# Antibody Fv edits against the Shewanella Rho-binding antiterminator

The target is the Rho-binding antiterminator from Shewanella: MQSYTPINCDHHDYIELACVRGYPLIIILTDGSEVRGRALTTETRADHSEWLVVKTAVHQRSIRLDSIAKISTDIEGASFSSINLK

The starting Fv, with heavy (HC) and light (LC) chains each numbered sequentially: VH: QVQLVQSGGGVVQPRRSLRLSCAASGFTFSKSDMHWVRQAPGKGLEWVAVIGSDGDDKYYADSVKGRFTVSRDNSKNTLYLQMNSLRAEDTSVYYCARTRYDESPDVDSVLFLDTWGQGTLVTVSS VL: QPVLTQPPSASGSPGQRVTISCSGSSSNIGISFVNWYQQLPGTAPKLLIYSYTKRPSGVPDRFSGSKSGTSASLAISGLQSEDEAVYYCAAETVGDTEPLVFGGGTKLTVL

Modelled complex:
Amino acid sequence: MQSYTPINCDHHDYIELACVRGYPLIIILTDGSEVRGRALTTETRADHSEWLVVKTAVHQRSIRLDSIAKISTDIEGASFSSINLK
Amino acid sequence: QVQLVQSGGGVVQPRRSLRLSCAASGFTFSKSDMHWVRQAPGKGLEWVAVIGSDGDDKYYADSVKGRFTVSRDNSKNTLYLQMNSLRAEDTSVYYCARTRYDESPDVDSVLFLDTWGQGTLVTVSS
Amino acid sequence: QPVLTQPPSASGSPGQRVTISCSGSSSNIGISFVNWYQQLPGTAPKLLIYSYTKRPSGVPDRFSGSKSGTSASLAISGLQSEDEAVYYCAAETVGDTEPLVFGGGTKLTVL
């Protein structure tokens, strides 16, 4: 995963919504790894890659958007339950 | 050299209390998240608690929640575990451990425990 | 709730290669960046492998880690008698309040 590939605009909108609403996310990476955290914000880095920032127990994590295969949330009243990005 | 030196263990009766200490040296303690992990005799490792570097975020295993309190004094480079209402099943060697975070190409901050204290035995018996 | 499953024991003769597996217990629980710890008899655990495959300074390259899907493996080549220990895998949990879970440990015997 060296070069960054921008994700679909509709998928990006769901990620931004999760950040605005502060959804607790279950994030499945393209390699099958799972990351959990509360959505905080997105960031663009100097190499133009975009990252999702989440809060975990005592730490923050950033996940490169093109490495995300699926996001899910089980919070009541959420605008989505799961979105496949890959 | 990064070191974690533990103290405060011993033999206590059920329902009594103990405080464990873990003294840190060789790194910037105030910037490290810290964990407690225990091991009952002849058993595997069990995660117990974590405290964030600023001391505000604390989390506990269900088996100890409400009875144990993790704390830190960054001016003394010392981590503590206050263990109240001790039970026989709390008998274990208790380890403190320093959290490190690794960067990968697609995920920042992958958690691992790179340095462990020597362990402190707590025996709860009547 | 997440469970990491390891074989309870493994064995090998000096000079051989042994592999120890670590797998998640359900389809809703992937292995998130597996670490391996070595616990020699009577001592504290020691970090052996982090982030699936990386070795900290001082760990010989005959210790290697890998992943395959939802499983991780520790391989020990050129087995030595001092490798007799319990080996634990660990991973970050999927829960938001318990950041770390350990496998049950694999007792390695060198024959």

All structures and binding effects here are computed rather than measured, and may be mistaken.

## The heavy chain along target V58 to S62

Here is the prediction for HC V50P + HC Y101H: binding is sharply down. In the parent sequence, HC V50 rests against target V58 and HC Y101 against target H59. The variant cannot be placed reliably on the target. Proline may distort its strand, and histidine offers a smaller ring, but the effects cannot be separated.

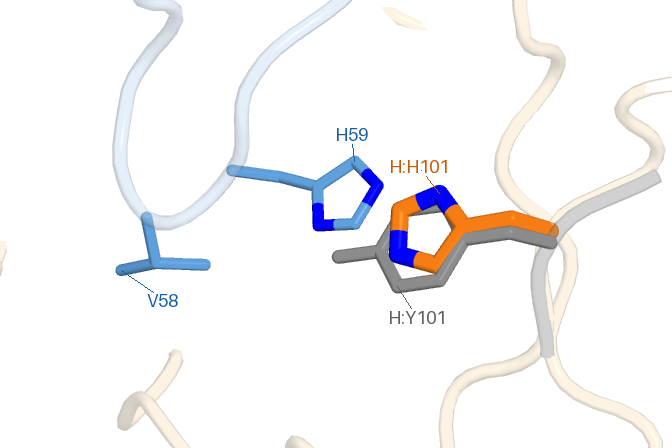
HC Y101H laid onto the parent pose near target V58 and H59, with the old side chain gray, the new one orange and target residues blue. Throughout, dashed lines are the polar contacts of just the one model drawn; the text goes by what most predictions agree on, which may be fewer bonds.

Modelled engagement by the HC D108Y + HC S109L variant wanes greatly. HC D108 forms a salt bridge with target R45 and pairs backbones with target S62, while HC S109 hydrogen bonds to target H59. No dependable complex emerges, perhaps because bulky, more hydrophobic side chains suit this polar stretch poorly.

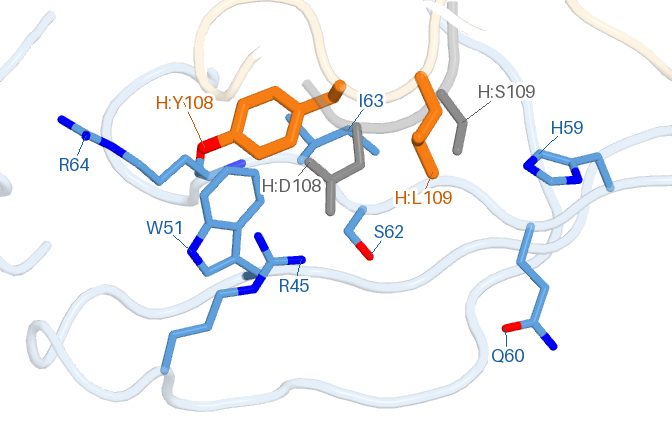
HC D108Y + HC S109L laid onto the parent pose beside target R45, W51, H59 and S62.

## CDR-L1 at target E34, with edits in CDR-H3

Checked in silico, HC Y101F + LC S32R looks like a large downgrade. The ring against target H59 loses its hydroxyl, and a long arginine replaces the serine that hydrogen bonds to the target E34 backbone. Arginine may not fit so close an approach, but the variant's placement is too uncertain to tell.

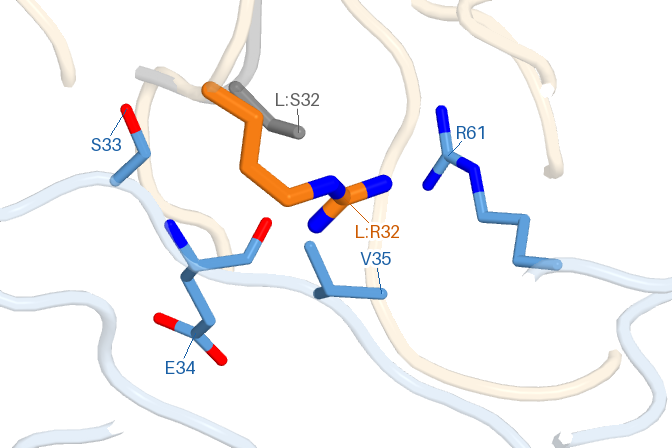
LC S32R laid onto the parent pose near target S33, E34, V35 and R61.

The computed call for HC V110I + LC G30I is that binding is up. LC G30 offers a backbone hydrogen bond to target E34; isoleucine instead lays a side chain across target S33 and E34. HC V110 only grazes target R61, and its replacement finds no lasting partner, so the light-chain packing is the likelier cause, though it is not tested alone.

Elsewhere, HC V107 gains contact with target R61 and HC D108 adds a hydrogen bond to the target S62 backbone. HC Y59 loses its hydrogen bond to target A57, and LC K67 its packing against target D31. Both edits enter the parent sequence.

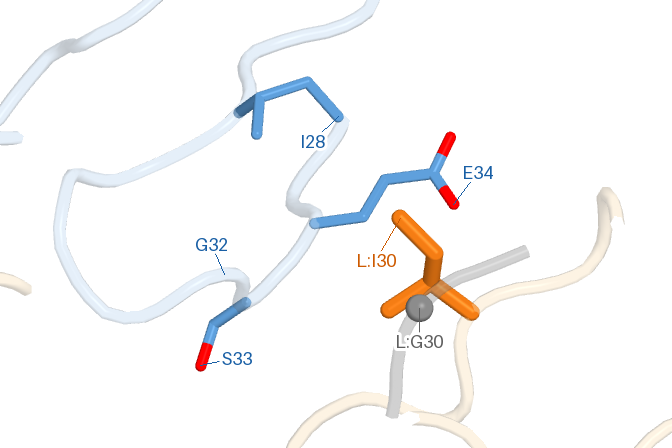
LC G30I with target I28, G32, S33 and E34.

## CDR-H3 beside target I63 to S67

Predicted engagement by the HC D106Y variant intensifies. Backbone pairing with target R64 survives, and the aspartate's hydrogen bond to target S67 gives way to a ring lying against both R64 and S67. The broader surface plausibly outweighs that lost bond and a lost salt bridge between LC K67 and target D31. This edit is carried forward.

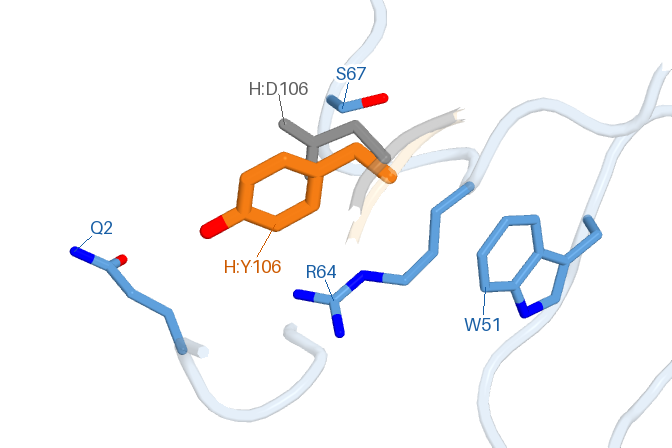
HC D106Y among target Q2, W51, R64 and S67.

In silico, HC D33T + HC V107D looks like a major step down. In the parent sequence, HC D33 touches target V58, and HC V107 nestles against target R61 and I63. The variant has no trustworthy binding mode. Burying a carboxylate beside isoleucine could be costly even with an arginine nearby, although the threonine may also contribute.

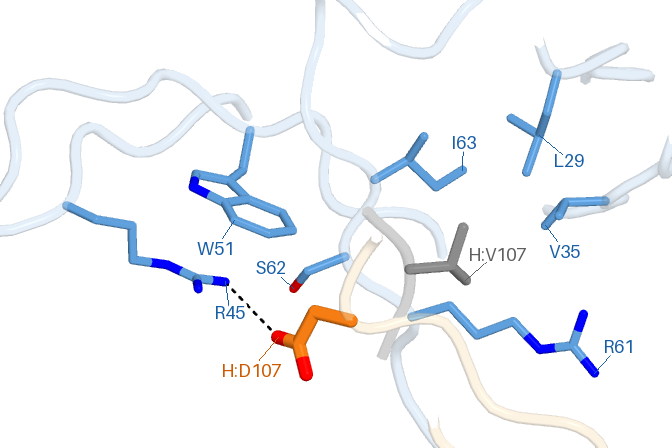
HC V107D with target L29, V35, W51, R61 and I63.

## CDR-H2 around target V58, and CDR-L1

For HC G52V, the prediction is that binding is far down. Glycine just brushes target V58, and valine makes no persistent contact. Both HC D33 and HC D57 lose their hold on V58, and HC D57 also loses its salt bridge to target K55. A new hydrogen bond from LC E92 to target H59 does not compensate. The loop probably needs glycine's small size or backbone freedom to position its neighbours.

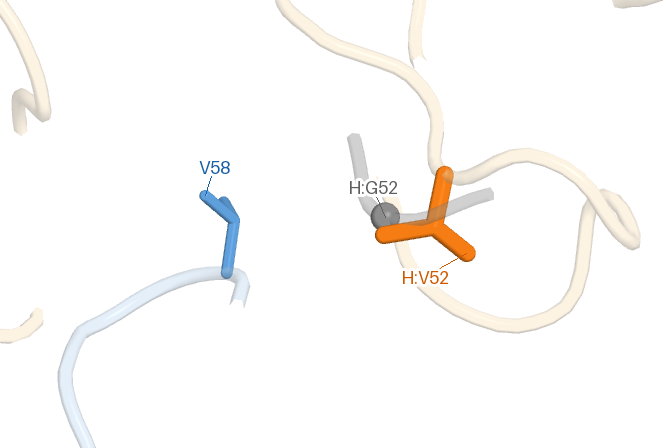
HC G52V next to target V58.

Modelled engagement by the HC Y59R + LC I30L variant persists about unchanged. Arginine keeps the tyrosine's contact with target A57 but not with target V58, while leucine meets target E34 as isoleucine does. Both sites seem to allow some latitude, unless opposing effects cancel. The parent sequence stays as it is.

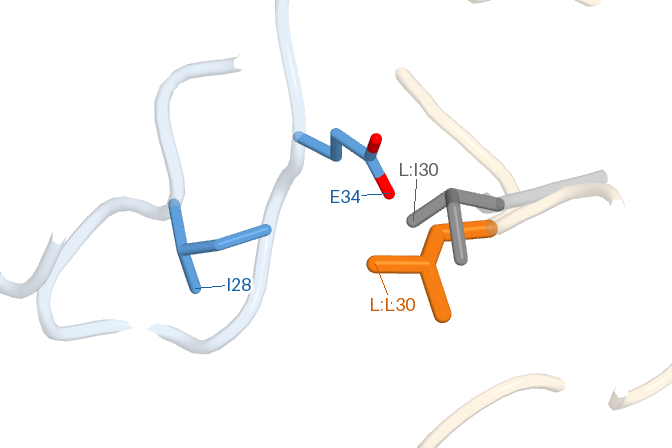
LC I30L beside target I28 and E34.

## CDR-H3 along target H59 to S62

The call for HC D108T + HC S109N is that predicted binding rises. Threonine gives up the salt bridge to target R45, keeps the hydrogen bonds to target S62, and bonds through its own backbone to target R61. Asparagine preserves the serine's bonds to target H59, Q60 and R61, with its packing shifted from R61 to H59. HC Y106 now reaches target M1, while HC V107 leaves target I63.

A close fit of short polar groups may matter more here than the charge pair. Neither edit can be credited separately, and both join the parent sequence.

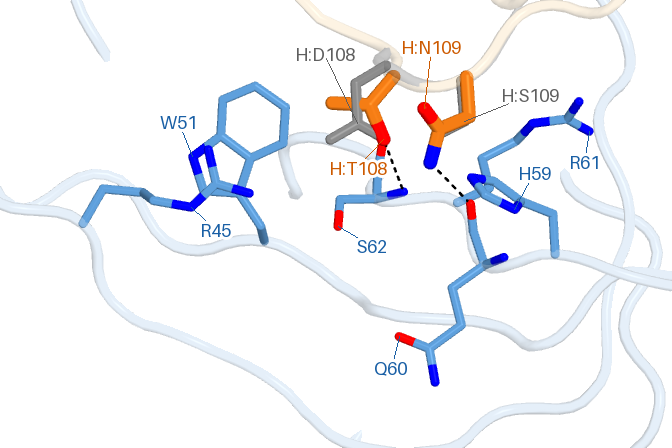
HC D108T + HC S109N with target R45, W51 and H59 through S62.

Checked computationally, HC N109L + LC I31T looks like a severe downgrade. Leucine lies against target H59 and Q60 but cannot make the asparagine's hydrogen bonds to them. HC T108 loses its bond to target R61, and HC Y106 releases target M1 and Q2. LC position 31 has no stable target contact either way, which points toward the leucine without proving it responsible.

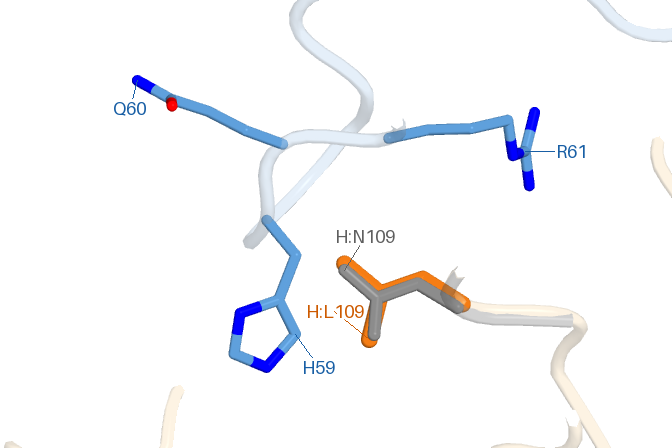
HC N109L beside target H59, Q60 and R61.

Expected engagement by the HC V50F + HC T108Q variant falls steeply. Phenylalanine may crowd target V58 where valine fits, and glutamine may be too long to reproduce the threonine's bond to the target S62 backbone. Without a reliable model of the complex, both remain conjecture.

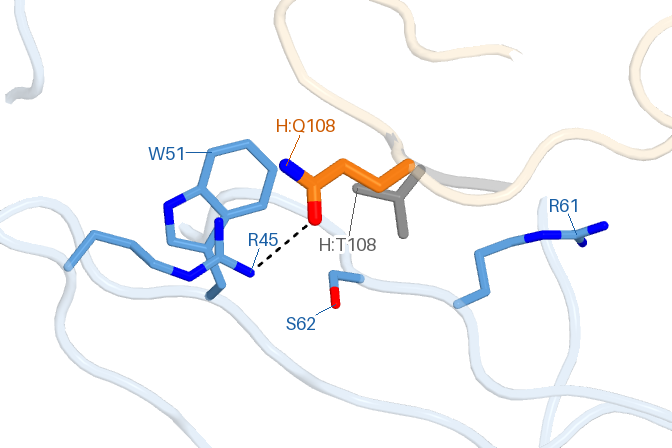
HC T108Q with target R45, W51, R61 and S62.

## CDR-H3 side chains and the neighbouring loops

Run in silico, HC Y101Q + LC S32H looks like a much weaker binder. Glutamine hardly reaches target H59, where the tyrosine sits snugly. Histidine leans on target S33 and forfeits the serine's hydrogen bond to the target E34 backbone, while HC Y106 slips off target M1. Either edit could account for the drop.

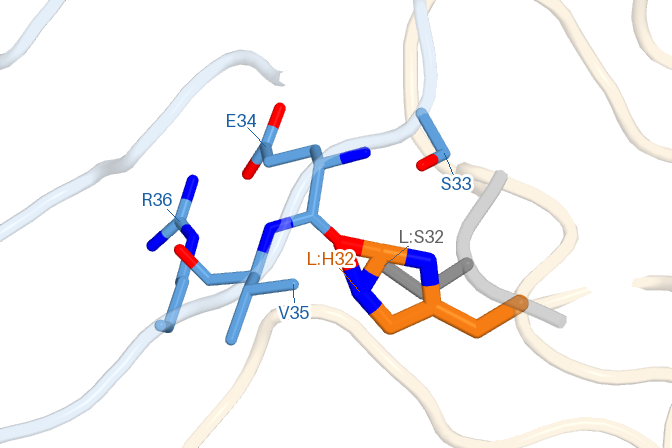
LC S32H alongside target S33, E34, V35 and R36.

Here is the forecast for HC Y101Q + HC V107S: binding is heavily down. The ring against target H59 and the valine against target R61 both become smaller and more polar. Lost packing is a reasonable guess, but no convincing arrangement of the complex is found.

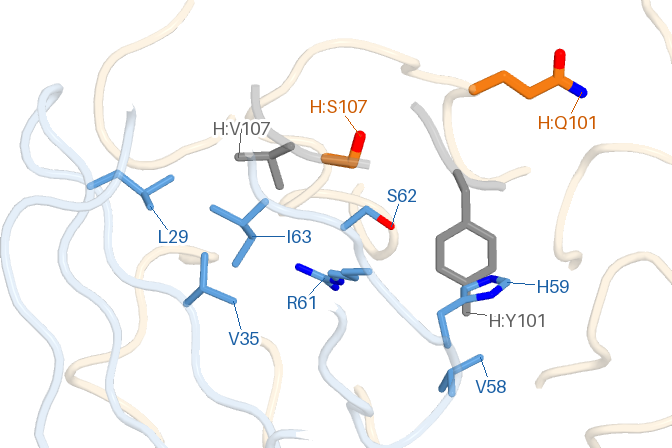
HC Y101Q + HC V107S with target V58, H59, R61 and I63.

Computed engagement by the HC T108K + HC L111V variant weakens drastically. Lysine retains backbone pairing with target S62 and reaches target W51, but it sheds the threonine's other hydrogen bonds and brings a positive charge close to target R45. HC position 111 only skims the target before and after, so repulsion and lost bonds at HC 108 are the likelier explanation.

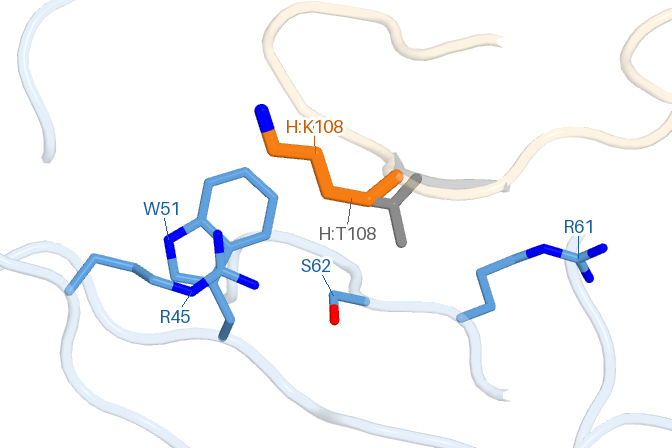
HC T108K near target R45, W51, R61 and S62.

Checked in silico, HC Y59I + HC V107A looks like a substantial downgrade. Isoleucine keeps the tyrosine's contacts with target A57 and V58. Alanine loses the valine's contact with target R61 and only brushes target L29, W51, S62 and I63, and HC Y106 again leaves target M1. An underfilled, largely hydrophobic hollow is the natural reading, though the alanine is not tested alone.

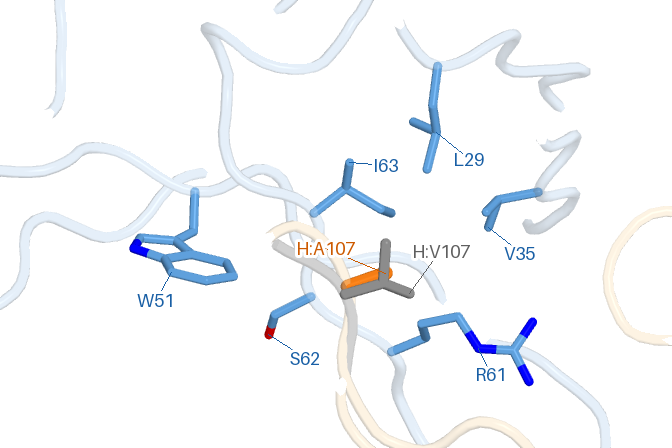
HC V107A among target L29, V35, W51, R61, S62 and I63.

## The whole interface

The best design carries HC D106Y + HC D108T + HC S109N + HC V110I + LC G30I, and is predicted to bind far better than the starting Fv.

Its sequence: VH: QVQLVQSGGGVVQPRRSLRLSCAASGFTFSKSDMHWVRQAPGKGLEWVAVIGSDGDDKYYADSVKGRFTVSRDNSKNTLYLQMNSLRAEDTSVYYCARTRYDESPYVTNILFLDTWGQGTLVTVSS VL: QPVLTQPPSASGSPGQRVTISCSGSSSNIIISFVNWYQQLPGTAPKLLIYSYTKRPSGVPDRFSGSKSGTSASLAISGLQSEDEAVYYCAAETVGDTEPLVFGGGTKLTVL

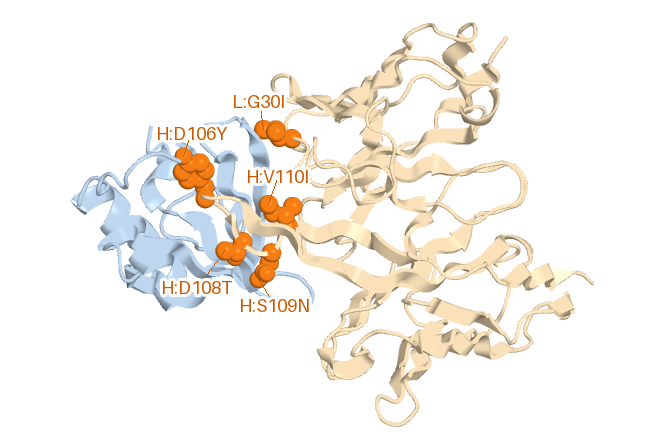
The final complex, with the target pale blue, the binder pale orange and side chains that differ from the start as orange spheres.

The predictions favor a CDR-H3 that hydrogen bonds along the target strand from H59 to R64. The clearest preference is for tyrosine over aspartate at HC 106, against target M1, R64 and S67. Paired edits also suggest a hydrophobic valine at HC 107, a short neutral hydroxyl at HC 108, a compact hydrogen-bonding side chain such as asparagine at HC 109, and tyrosine at HC 101 against target H59.

On the flanks, the models favor keeping HC G52, with HC D33, V50 and D57 gathered around target V58 and HC D57 paired with target K55. Near target G32 to E34, they favor isoleucine or perhaps leucine at LC 30 and a small hydrogen-bonding serine at LC 32.

They argue against added bulk at HC 52. Less certainly, since these edits never come alone, they also disfavor long or positive side chains at HC 108, leucine at HC 109, smaller or polar residues at HC 107, proline or phenylalanine at HC 50, and large residues at LC 32.